Antibody Fv changes at the surface of a Bacillota WYL domain-containing protein

Target, which may be one domain of the full protein: MQTKITLRVHQSILDRVSDFCADEDFIPEDGDYYLVYFPFIENDYYYSILLSFGSKCECLEPLYIRKEMKRRIHELTVLYET

Starting Fv: VH: QVQLQQSGPGLVKPSGTLSLTCAVSGASSSSIVWFSWVRQSPGRGLEWIGGILNSGKAYYSPSLKSRVTMSVDQPKNQFSLHLTSVTAADTAVYYCARQKGGSKYWGQGTLVTVSS VL: DIQLTQSPSSLSVSVGDRVTITCRASQAISKILAWYQQKPGKAPKLLLYAASNLRSGVPSRFSGSGSGTDFTLTISSLQPEDFATYYCQHYGAYTFFGGGTKVEIK

Predicted structure:
Amino acid sequence: MQTKITLRVHQSILDRVSDFCADEDFIPEDGDYYLVYFPFIENDYYYSILLSFGSKCECLEPLYIRKEMKRRIHELTVLYET
Amino acid sequence: QVQLQQSGPGLVKPSGTLSLTCAVSGASSSSIVWFSWVRQSPGRGLEWIGGILNSGKAYYSPSLKSRVTMSVDQPKNQFSLHLTSVTAADTAVYYCARQKGGSKYWGQGTLVTVSS
Amino acid sequence: DIQLTQSPSSLSVSVGDRVTITCRASQAISKILAWYQQKPGKAPKLLLYAASNLRSGVPSRFSGSGSGTDFTLTISSLQPEDFATYYCQHYGAYTFFGGGTKVEIK
Repeated sequence: MQTKITLRVHQSILDRVSDFCADEDFIPEDGDYYLVYFPFIENDYYYSILLSFGSKCECLEPLYIRKEMKRRIHELTVLYET
Repeated sequence: QVQLQQSGPGLVKPSGTLSLTCAVSGASSSSIVWFSWVRQSPGRGLEWIGGILNSGKAYYSPSLKSRVTMSVDQPKNQFSLHLTSVTAADTAVYYCARQKGGSKYWGQGTLVTVSS
Repeated sequence: DIQLTQSPSSLSVSVGDRVTITCRASQAISKILAWYQQKPGKAPKLLLYAASNLRSGVPSRFSGSGSGTDFTLTISSLQPEDFATYYCQHYGAYTFFGGGTKVEIK
């Protein structure tokens, strides 16, 4: 089941993010960022999409998705230390 | 330099329609732009009325949704607010705003009085 | 609907004072929170967005913090031009303002 999550996305990757979204899913924020209401299914594939956006994309809501992103990033950090 | 100029009648009769337009000058072409309307009753706080993307997709305050519409006229670089069935409670200063990326600009404000 | 409760509703302070204004959201809003300054007869002026990001051109004496439900605006040393009403805002497709905090001269 697909839901919408809230991302904070730098304008430099809007073209990549727009492959998944309608124009109405983008609201400008101050700075060079946008709030993006991103269609999301909670599985490894969608988490990998978010990770592929790198540091130019931050999941803000809901909190449990944000926390899961943090957990996955931590696992990668541990893997690459050494 | 981006400037927003508001226009529209300052006096509206009860049960009538409040109509305001915001004209944008000095803006470059854009892919995603957010336009909004906010109002402030005398001596009170700010109240968001609604927002609209340059594509025409609009979002309205839940408390006003049944009475409000917004529109964008891209060729004229203008956006508009319509509020129907007005009462004295709709008397306020109305502000328009335009946001694109890190740039946010406001109109000068228009006092609209609802009175017979 | 999200409700934002600001406190205090007003402050009487002197130039040079440290000013702290709080904003509490009725539900978690992450860091999607802005602060505005408004002087009488003027449009609101954006000070901070994303809870803590200072807008370009805003003096560094203004700062913000918080995430989730509890947010704070701080003015480290109040200047004469800072007497105004301050509003918090949850933004996005739908927008909600706090009730405002009037900062006035003692």

The site centered on an acidic stretch of the target, D23 to G31, running from a helix through a strand into a loop. Beside it, strands presented hydrophobic Y34, L35, Y37 and L60, along with charged K4, R8, E58 and E61. Antibody residues are marked heavy or light and numbered sequentially along each chain; all other residues are the target's. Every structure and binding effect here was inferred by computation, not observed.

1. The first candidate was heavy I32->M + light I29->T. Heavy I32, in CDR-H1, lay against target F26, P28 and Y34, while light I29, in CDR-L1, only grazed E61. Think of this pair as a predicted downgrade to binding. The threonine hydrogen-bonded to E61, but the methionine lost P28. Branched isoleucine may have fitted that patch better, though either change could have been responsible.

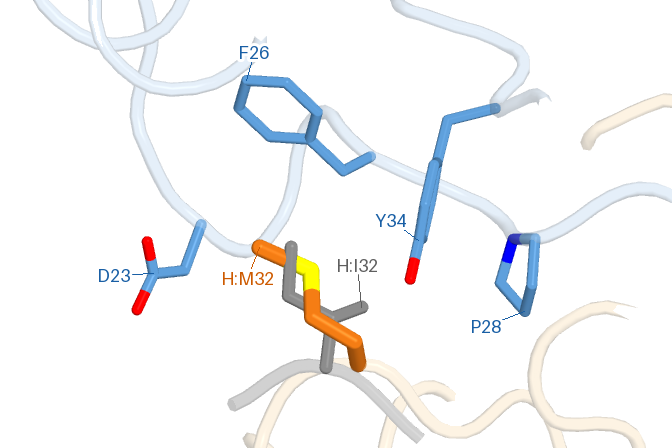
Heavy I32->M by target F26, P28 and Y34, with the old side chain gray, the new one orange and target residues blue, as in all the close-ups. Here and below, any dashes link polar atoms that lie close in one sampled model; the text follows the consensus of the predictions, so the two can differ.

2. Next came heavy Y59->K + light R55->K. The CDR-H2 tyrosine hydrogen-bonded to the backbone of target E24, and the CDR-L2 arginine formed a salt bridge with D30. Predicted binding was severely impaired, and the complex could not be modelled reliably. Lysine might seem a natural partner for an acidic surface, but complementary charge evidently did not suffice here.

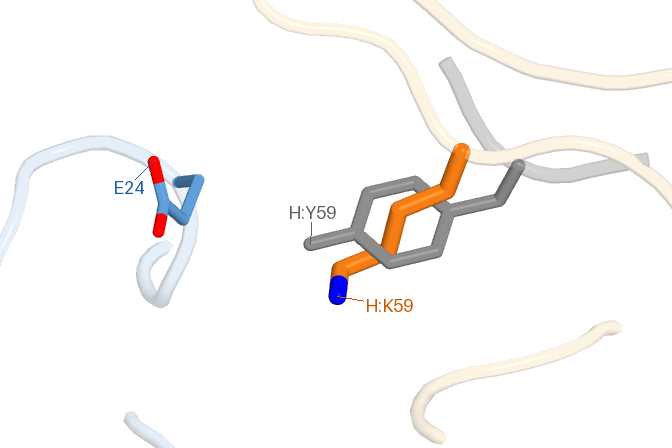
Heavy Y59->K beside target E24.

3. In heavy G102->S + light I32->L, the CDR-H3 glycine had shared a backbone hydrogen bond with target G31, and the CDR-L1 isoleucine had rested on L60. Relative to the best design so far, the pair seemed to leave predicted complex formation about unchanged. The leucine reached L35 as well as L60, but the serine lost the backbone bond, and light Y49 slipped off E29 and G31. Gains and losses may have cancelled.

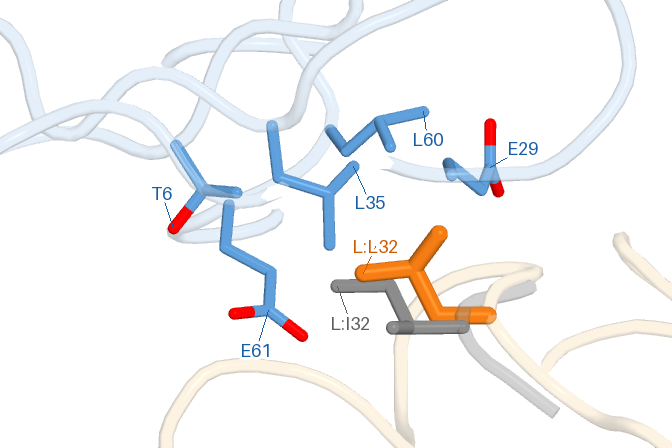
Light I32->L with target L35, L60 and E61.

4. Heavy L53->Q + light I32->V altered a CDR-H2 leucine lying against target E24 and I27, and the isoleucine on L60. Applied to the best design so far, these changes were predicted to disfavor binding strongly. No trustworthy arrangement emerged. One side chain became polar and the other shorter, so reduced hydrophobic contact was a plausible cause.

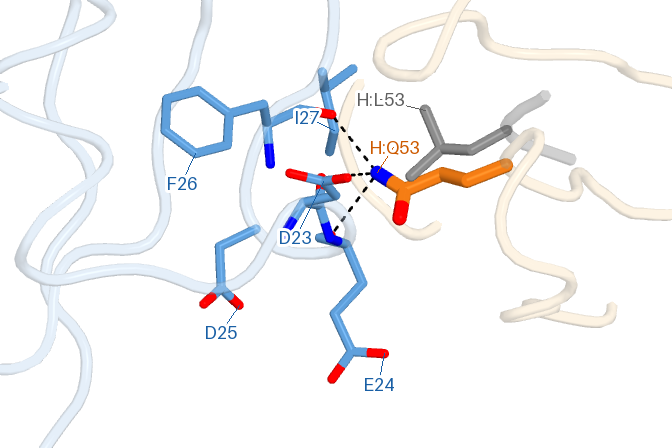
Heavy L53->Q near target E24 and I27.

5. Heavy G101->R + light R55->I replaced a CDR-H3 glycine that skimmed target P28 through G31 and Y34, and the arginine paired with D30. Next to the best design so far, this candidate was predicted to bind about equally well. The new arginine made a salt bridge with D32, hydrogen-bonded to Q11 and leaned on Y34, while the isoleucine hardly reached D30. One charge pair had perhaps been traded for another. Neither change was kept.

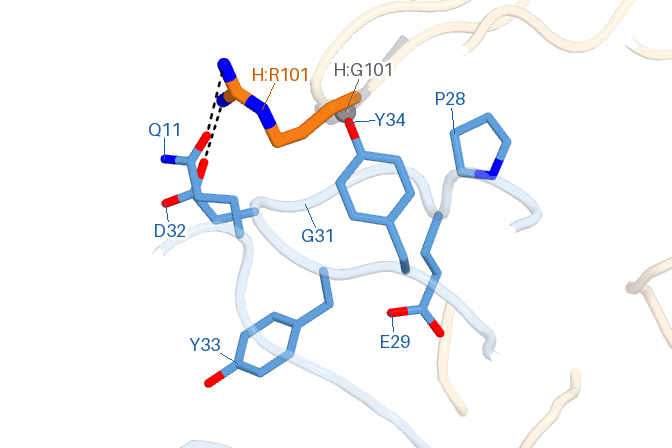
Heavy G101->R with target Q11, D32 and Y34.

6. Light S30->G + light N53->S involved a CDR-L1 serine touching target E61 and a CDR-L2 asparagine just brushing R8. Built from the best design so far, this candidate was predicted to be much the weaker binder. Its placement on the target was uncertain. Such modest original contacts did not explain the drop, although glycine could have loosened the loop.

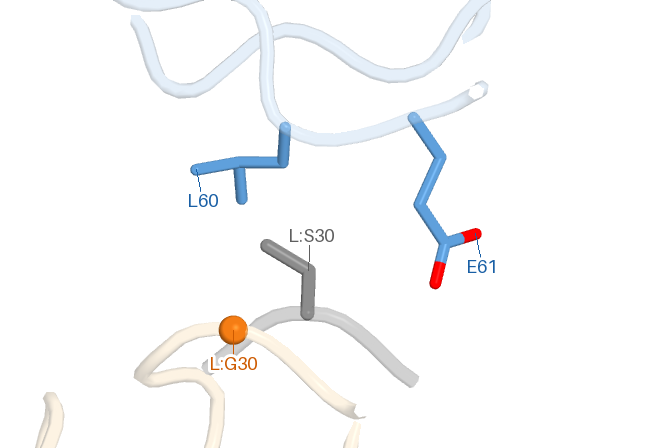
Light S30->G beside target L60 and E61.

7. Light Y49->R + light G92->I changed a framework tyrosine covering target E29, D30 and G31, and a CDR-L3 glycine in faint contact with I27, L35 and Y37. Think of this as a large downgrade in predicted binding. There was no dependable model of the complex. Arginine may have been a poor substitute for a flat ring against that loop, or isoleucine may have crowded the glycine's space.

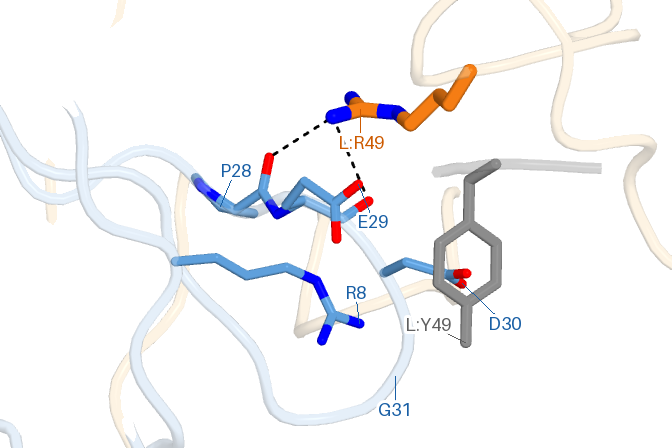
Light Y49->R near target E29, D30 and G31.

8. Light G92->S + light A93->R changed that same glycine and its neighbor, an alanine that touched target I27 and Y37 and hydrogen-bonded to Y37 through its backbone. Predicted binding was improved, and both changes were carried forward.

The arginine still lay against I27 and Y37, and although the backbone bond to Y37 was absent, it now formed a salt bridge with D25 and a hydrogen bond to the E24 backbone. Heavy W34 also gained a bond to the F26 backbone. A long side chain with a charged tip probably suited this border between hydrophobic and acidic surface, despite the positive K4 nearby. The serine made little contact, but its contribution was not tested separately.

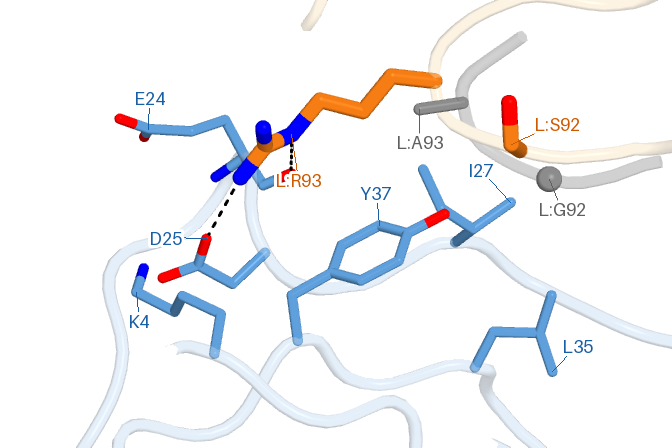
Light G92->S + light A93->R with target K4, E24, D25, I27 and Y37.

9. Light I32->G + light Y91->W acted on the isoleucine, which now touched target L35 and L60, and on a CDR-L3 tyrosine that contacted L35 and hydrogen-bonded to E29. Relative to the best design so far, the pair seemed to strongly disfavor complex formation in the prediction. No convincing binding mode was found. Glycine removed a hydrophobic side chain, and tryptophan added bulk while dropping the hydroxyl; either could have spoiled the fit.

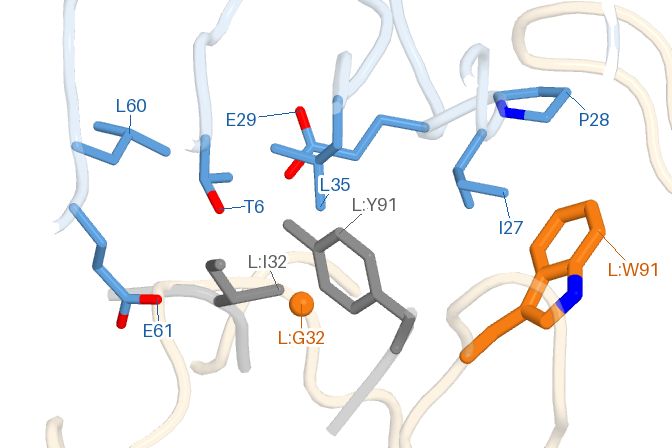
Light I32->G + light Y91->W among target E29, L35 and L60.

10. Heavy K57->H + light R93->N replaced a CDR-H2 lysine, by now salt-bridged to target E24, and the arginine paired with D25. Applied to the best design so far, the changes were predicted to disfavor binding heavily. Histidine still touched E24, and asparagine kept the E24 backbone bond and Y37 contact, but the salt bridges and the asparagine position's contact with I27 were gone. This suggested that positive charge mattered along the acidic helix.

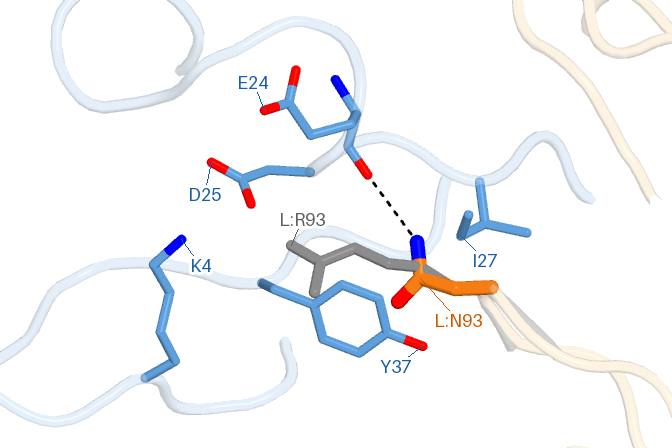
Light R93->N with target E24, D25, I27 and Y37.

11. Heavy L53->K + light A28->V changed the leucine, now against target D23 and E24, and a CDR-L1 alanine at the fringe of E61. Next to the best design so far, this candidate was predicted to bind far worse. Lysine hydrogen-bonded to the D23 and F26 backbones, but heavy I32 and heavy W34 lost their contacts with F26. Valine remained peripheral. As with glutamine earlier, a polar replacement for heavy L53 may have unsettled the surrounding packing.

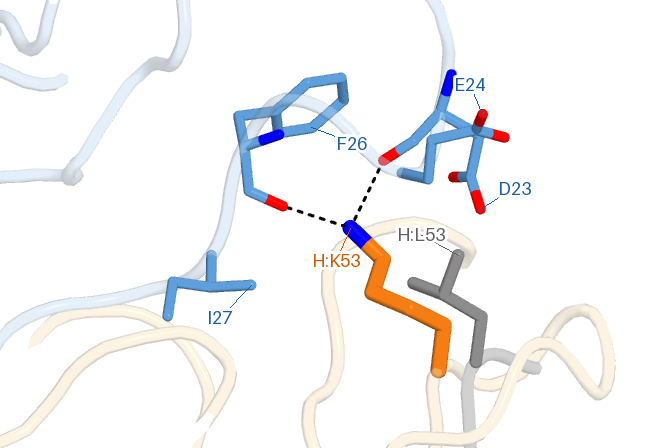
Heavy L53->K near target D23, E24 and F26.

12. In heavy Q99->H + light I32->L, the CDR-H3 glutamine had rested on target P28 and hydrogen-bonded to its backbone, and the isoleucine had touched L35 and L60. Built from the best design so far, this candidate was predicted to be the stronger binder, and both changes were kept.

Histidine only grazed P28, leucine retained L35 and L60, and light R93 recovered the backbone bond to Y37. Those contacts did not clearly explain the gain. Leucine's shape may have seated the light chain better, but it had also appeared in the neutral candidate 3, so it could not take the credit alone.

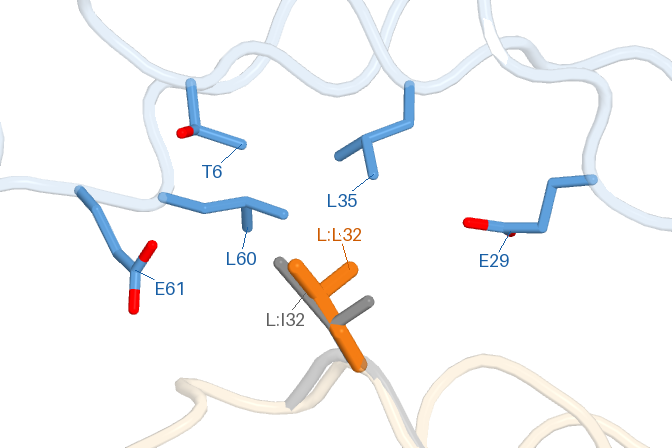
Light I32->L with target T6, L35 and L60.

13. Light Y91->A + light S92->A trimmed the tyrosine bonded to target E29 and the serine lightly touching I27, L35 and Y37. Think of this as a predicted downgrade to binding. Light A92 sat much as the serine had, but light A91 no longer reached E29, and light Y49 lost E29 too. The missing ring and hydroxyl were the likelier cause.

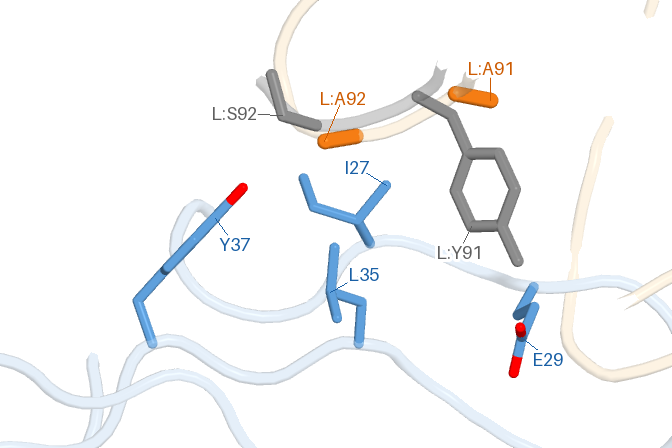
Light Y91->A + light S92->A with target E29, L35 and Y37.

14. Light K31->Y + light L32->W replaced a CDR-L1 lysine that touched target L60 and formed a salt bridge with E58, close to R8, and the leucine on L35 and L60. Predicted binding was impaired. Tryptophan kept the leucine's partners, added T6 and hydrogen-bonded to E61, while tyrosine touched E61 instead of E58 and L60. The extra contact apparently did not offset losing the E58 salt bridge and light R93's backbone bond to Y37.

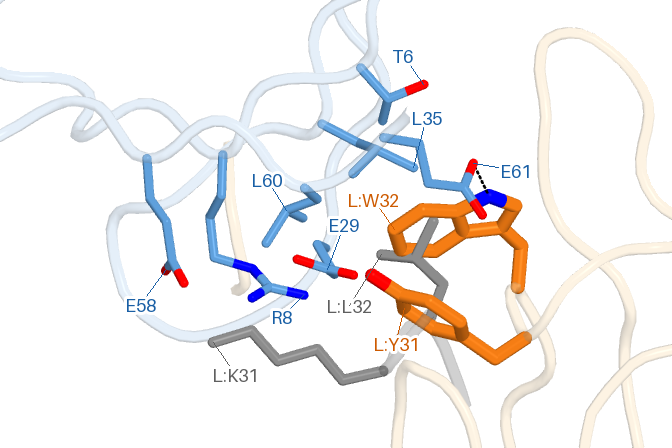
Light K31->Y + light L32->W with target T6, E58, L60 and E61.

15. Heavy Y59->K + light N53->D changed the tyrosine, now resting on target E24, and the asparagine near R8. Relative to the best design so far, predicted complex formation seemed strongly disfavored. Neither new residue held a stable contact, despite opposite charges nearby. Heavy W34 lost E24 and its bond to F26, and heavy L53 lost D23, suggesting a disturbance on the heavy-chain side.

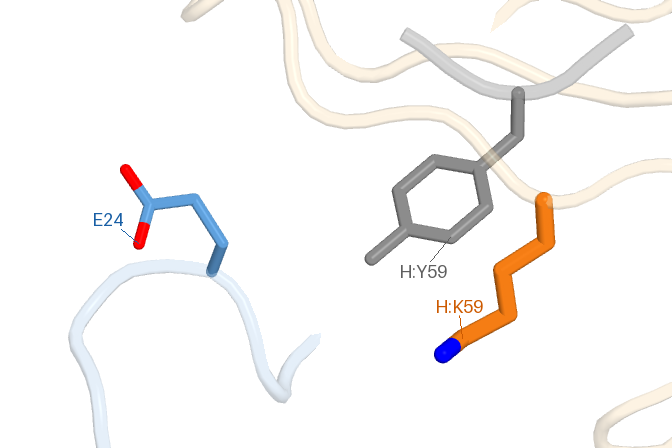
Heavy Y59->K and target E24.

16. Heavy G102->R + heavy S103->A altered adjacent CDR-H3 residues: the glycine skimmed target E29, D30 and G31, and the serine brushed D30. Applied to the best design so far, the pair was predicted to disfavor binding sharply. The complex could not be placed with confidence. Serine had been tolerated at heavy 102, so arginine may have been too large for that close approach.

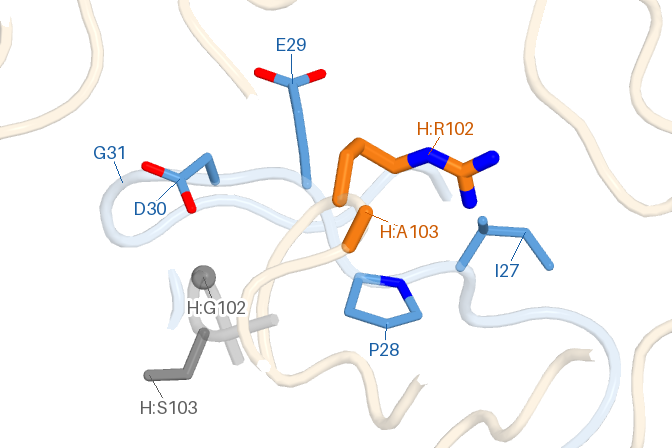
Heavy G102->R + heavy S103->A, laid onto the earlier design's pose, near target E29, D30 and G31.

17. Heavy Y59->N + light R55->K revisited the tyrosine on target E24 and the arginine paired with D30. Next to the best design so far, this candidate was predicted to bind about equally well, and it was not adopted. Lysine preserved the D30 salt bridge. Asparagine made no lasting contact, though heavy K57 moved against E24. The tyrosine thus looked replaceable, and the drops in candidates 2 and 15 more likely reflected their shared lysine at heavy 59.

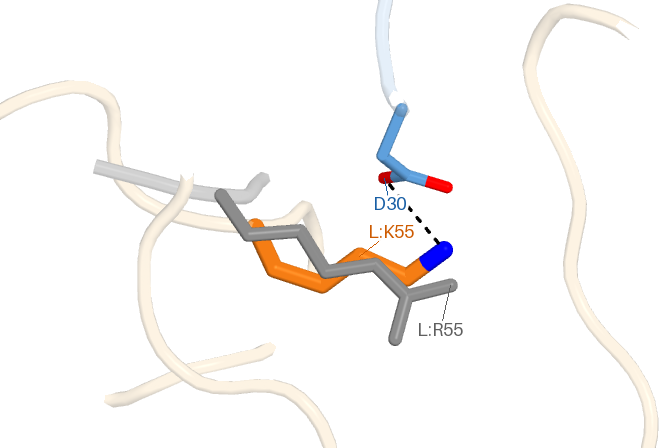
Light R55->K beside target D30.

The best design overall was candidate 12, carrying heavy Q99->H + light I32->L + light G92->S + light A93->R. It was predicted to bind far better than the start, with moderate confidence in the modelled interface.

Final Fv: VH: QVQLQQSGPGLVKPSGTLSLTCAVSGASSSSIVWFSWVRQSPGRGLEWIGGILNSGKAYYSPSLKSRVTMSVDQPKNQFSLHLTSVTAADTAVYYCARHKGGSKYWGQGTLVTVSS VL: DIQLTQSPSSLSVSVGDRVTITCRASQAISKLLAWYQQKPGKAPKLLLYAASNLRSGVPSRFSGSGSGTDFTLTISSLQPEDFATYYCQHYSRYTFFGGGTKVEIK

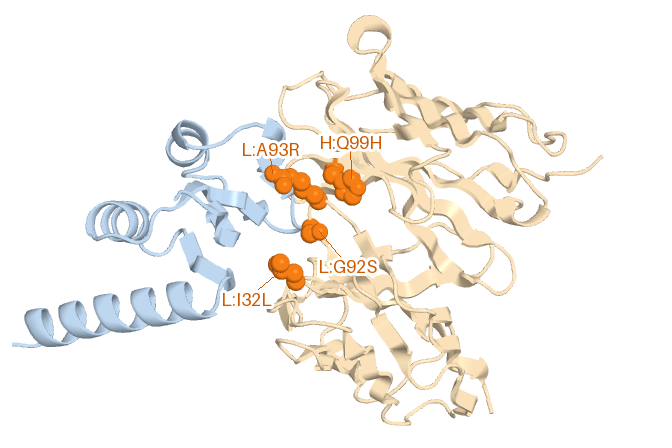
The whole final complex, with the target pale blue, the binder pale orange and side chains that differ from the start as orange spheres.

Since every change came paired with another, the lessons for single positions are inferences. The predictions favored hydrophobic contact along target D23 to P28, supplied by heavy I32, heavy W34 and heavy L53, and a medium-sized aliphatic residue, light L32, on L35 and L60. They favored tyrosines at light 49 and light 91 against the E29 to G31 loop. Positive charge worked where it met a specific acid: light R93 at D25, light K31 at E58, and arginine or lysine at light 55 facing D30, though that last pairing could apparently be traded for one elsewhere.

The predictions did not favor adding positive charge indiscriminately to match the acidic surface. Candidates with lysine at heavy 53 or heavy 59, or arginine at light 49 or heavy 102, all fared much worse. They also argued for keeping heavy 102 and light 92 small, and against shrinking light 32 or swapping the tyrosine at light 91 for alanine or tryptophan.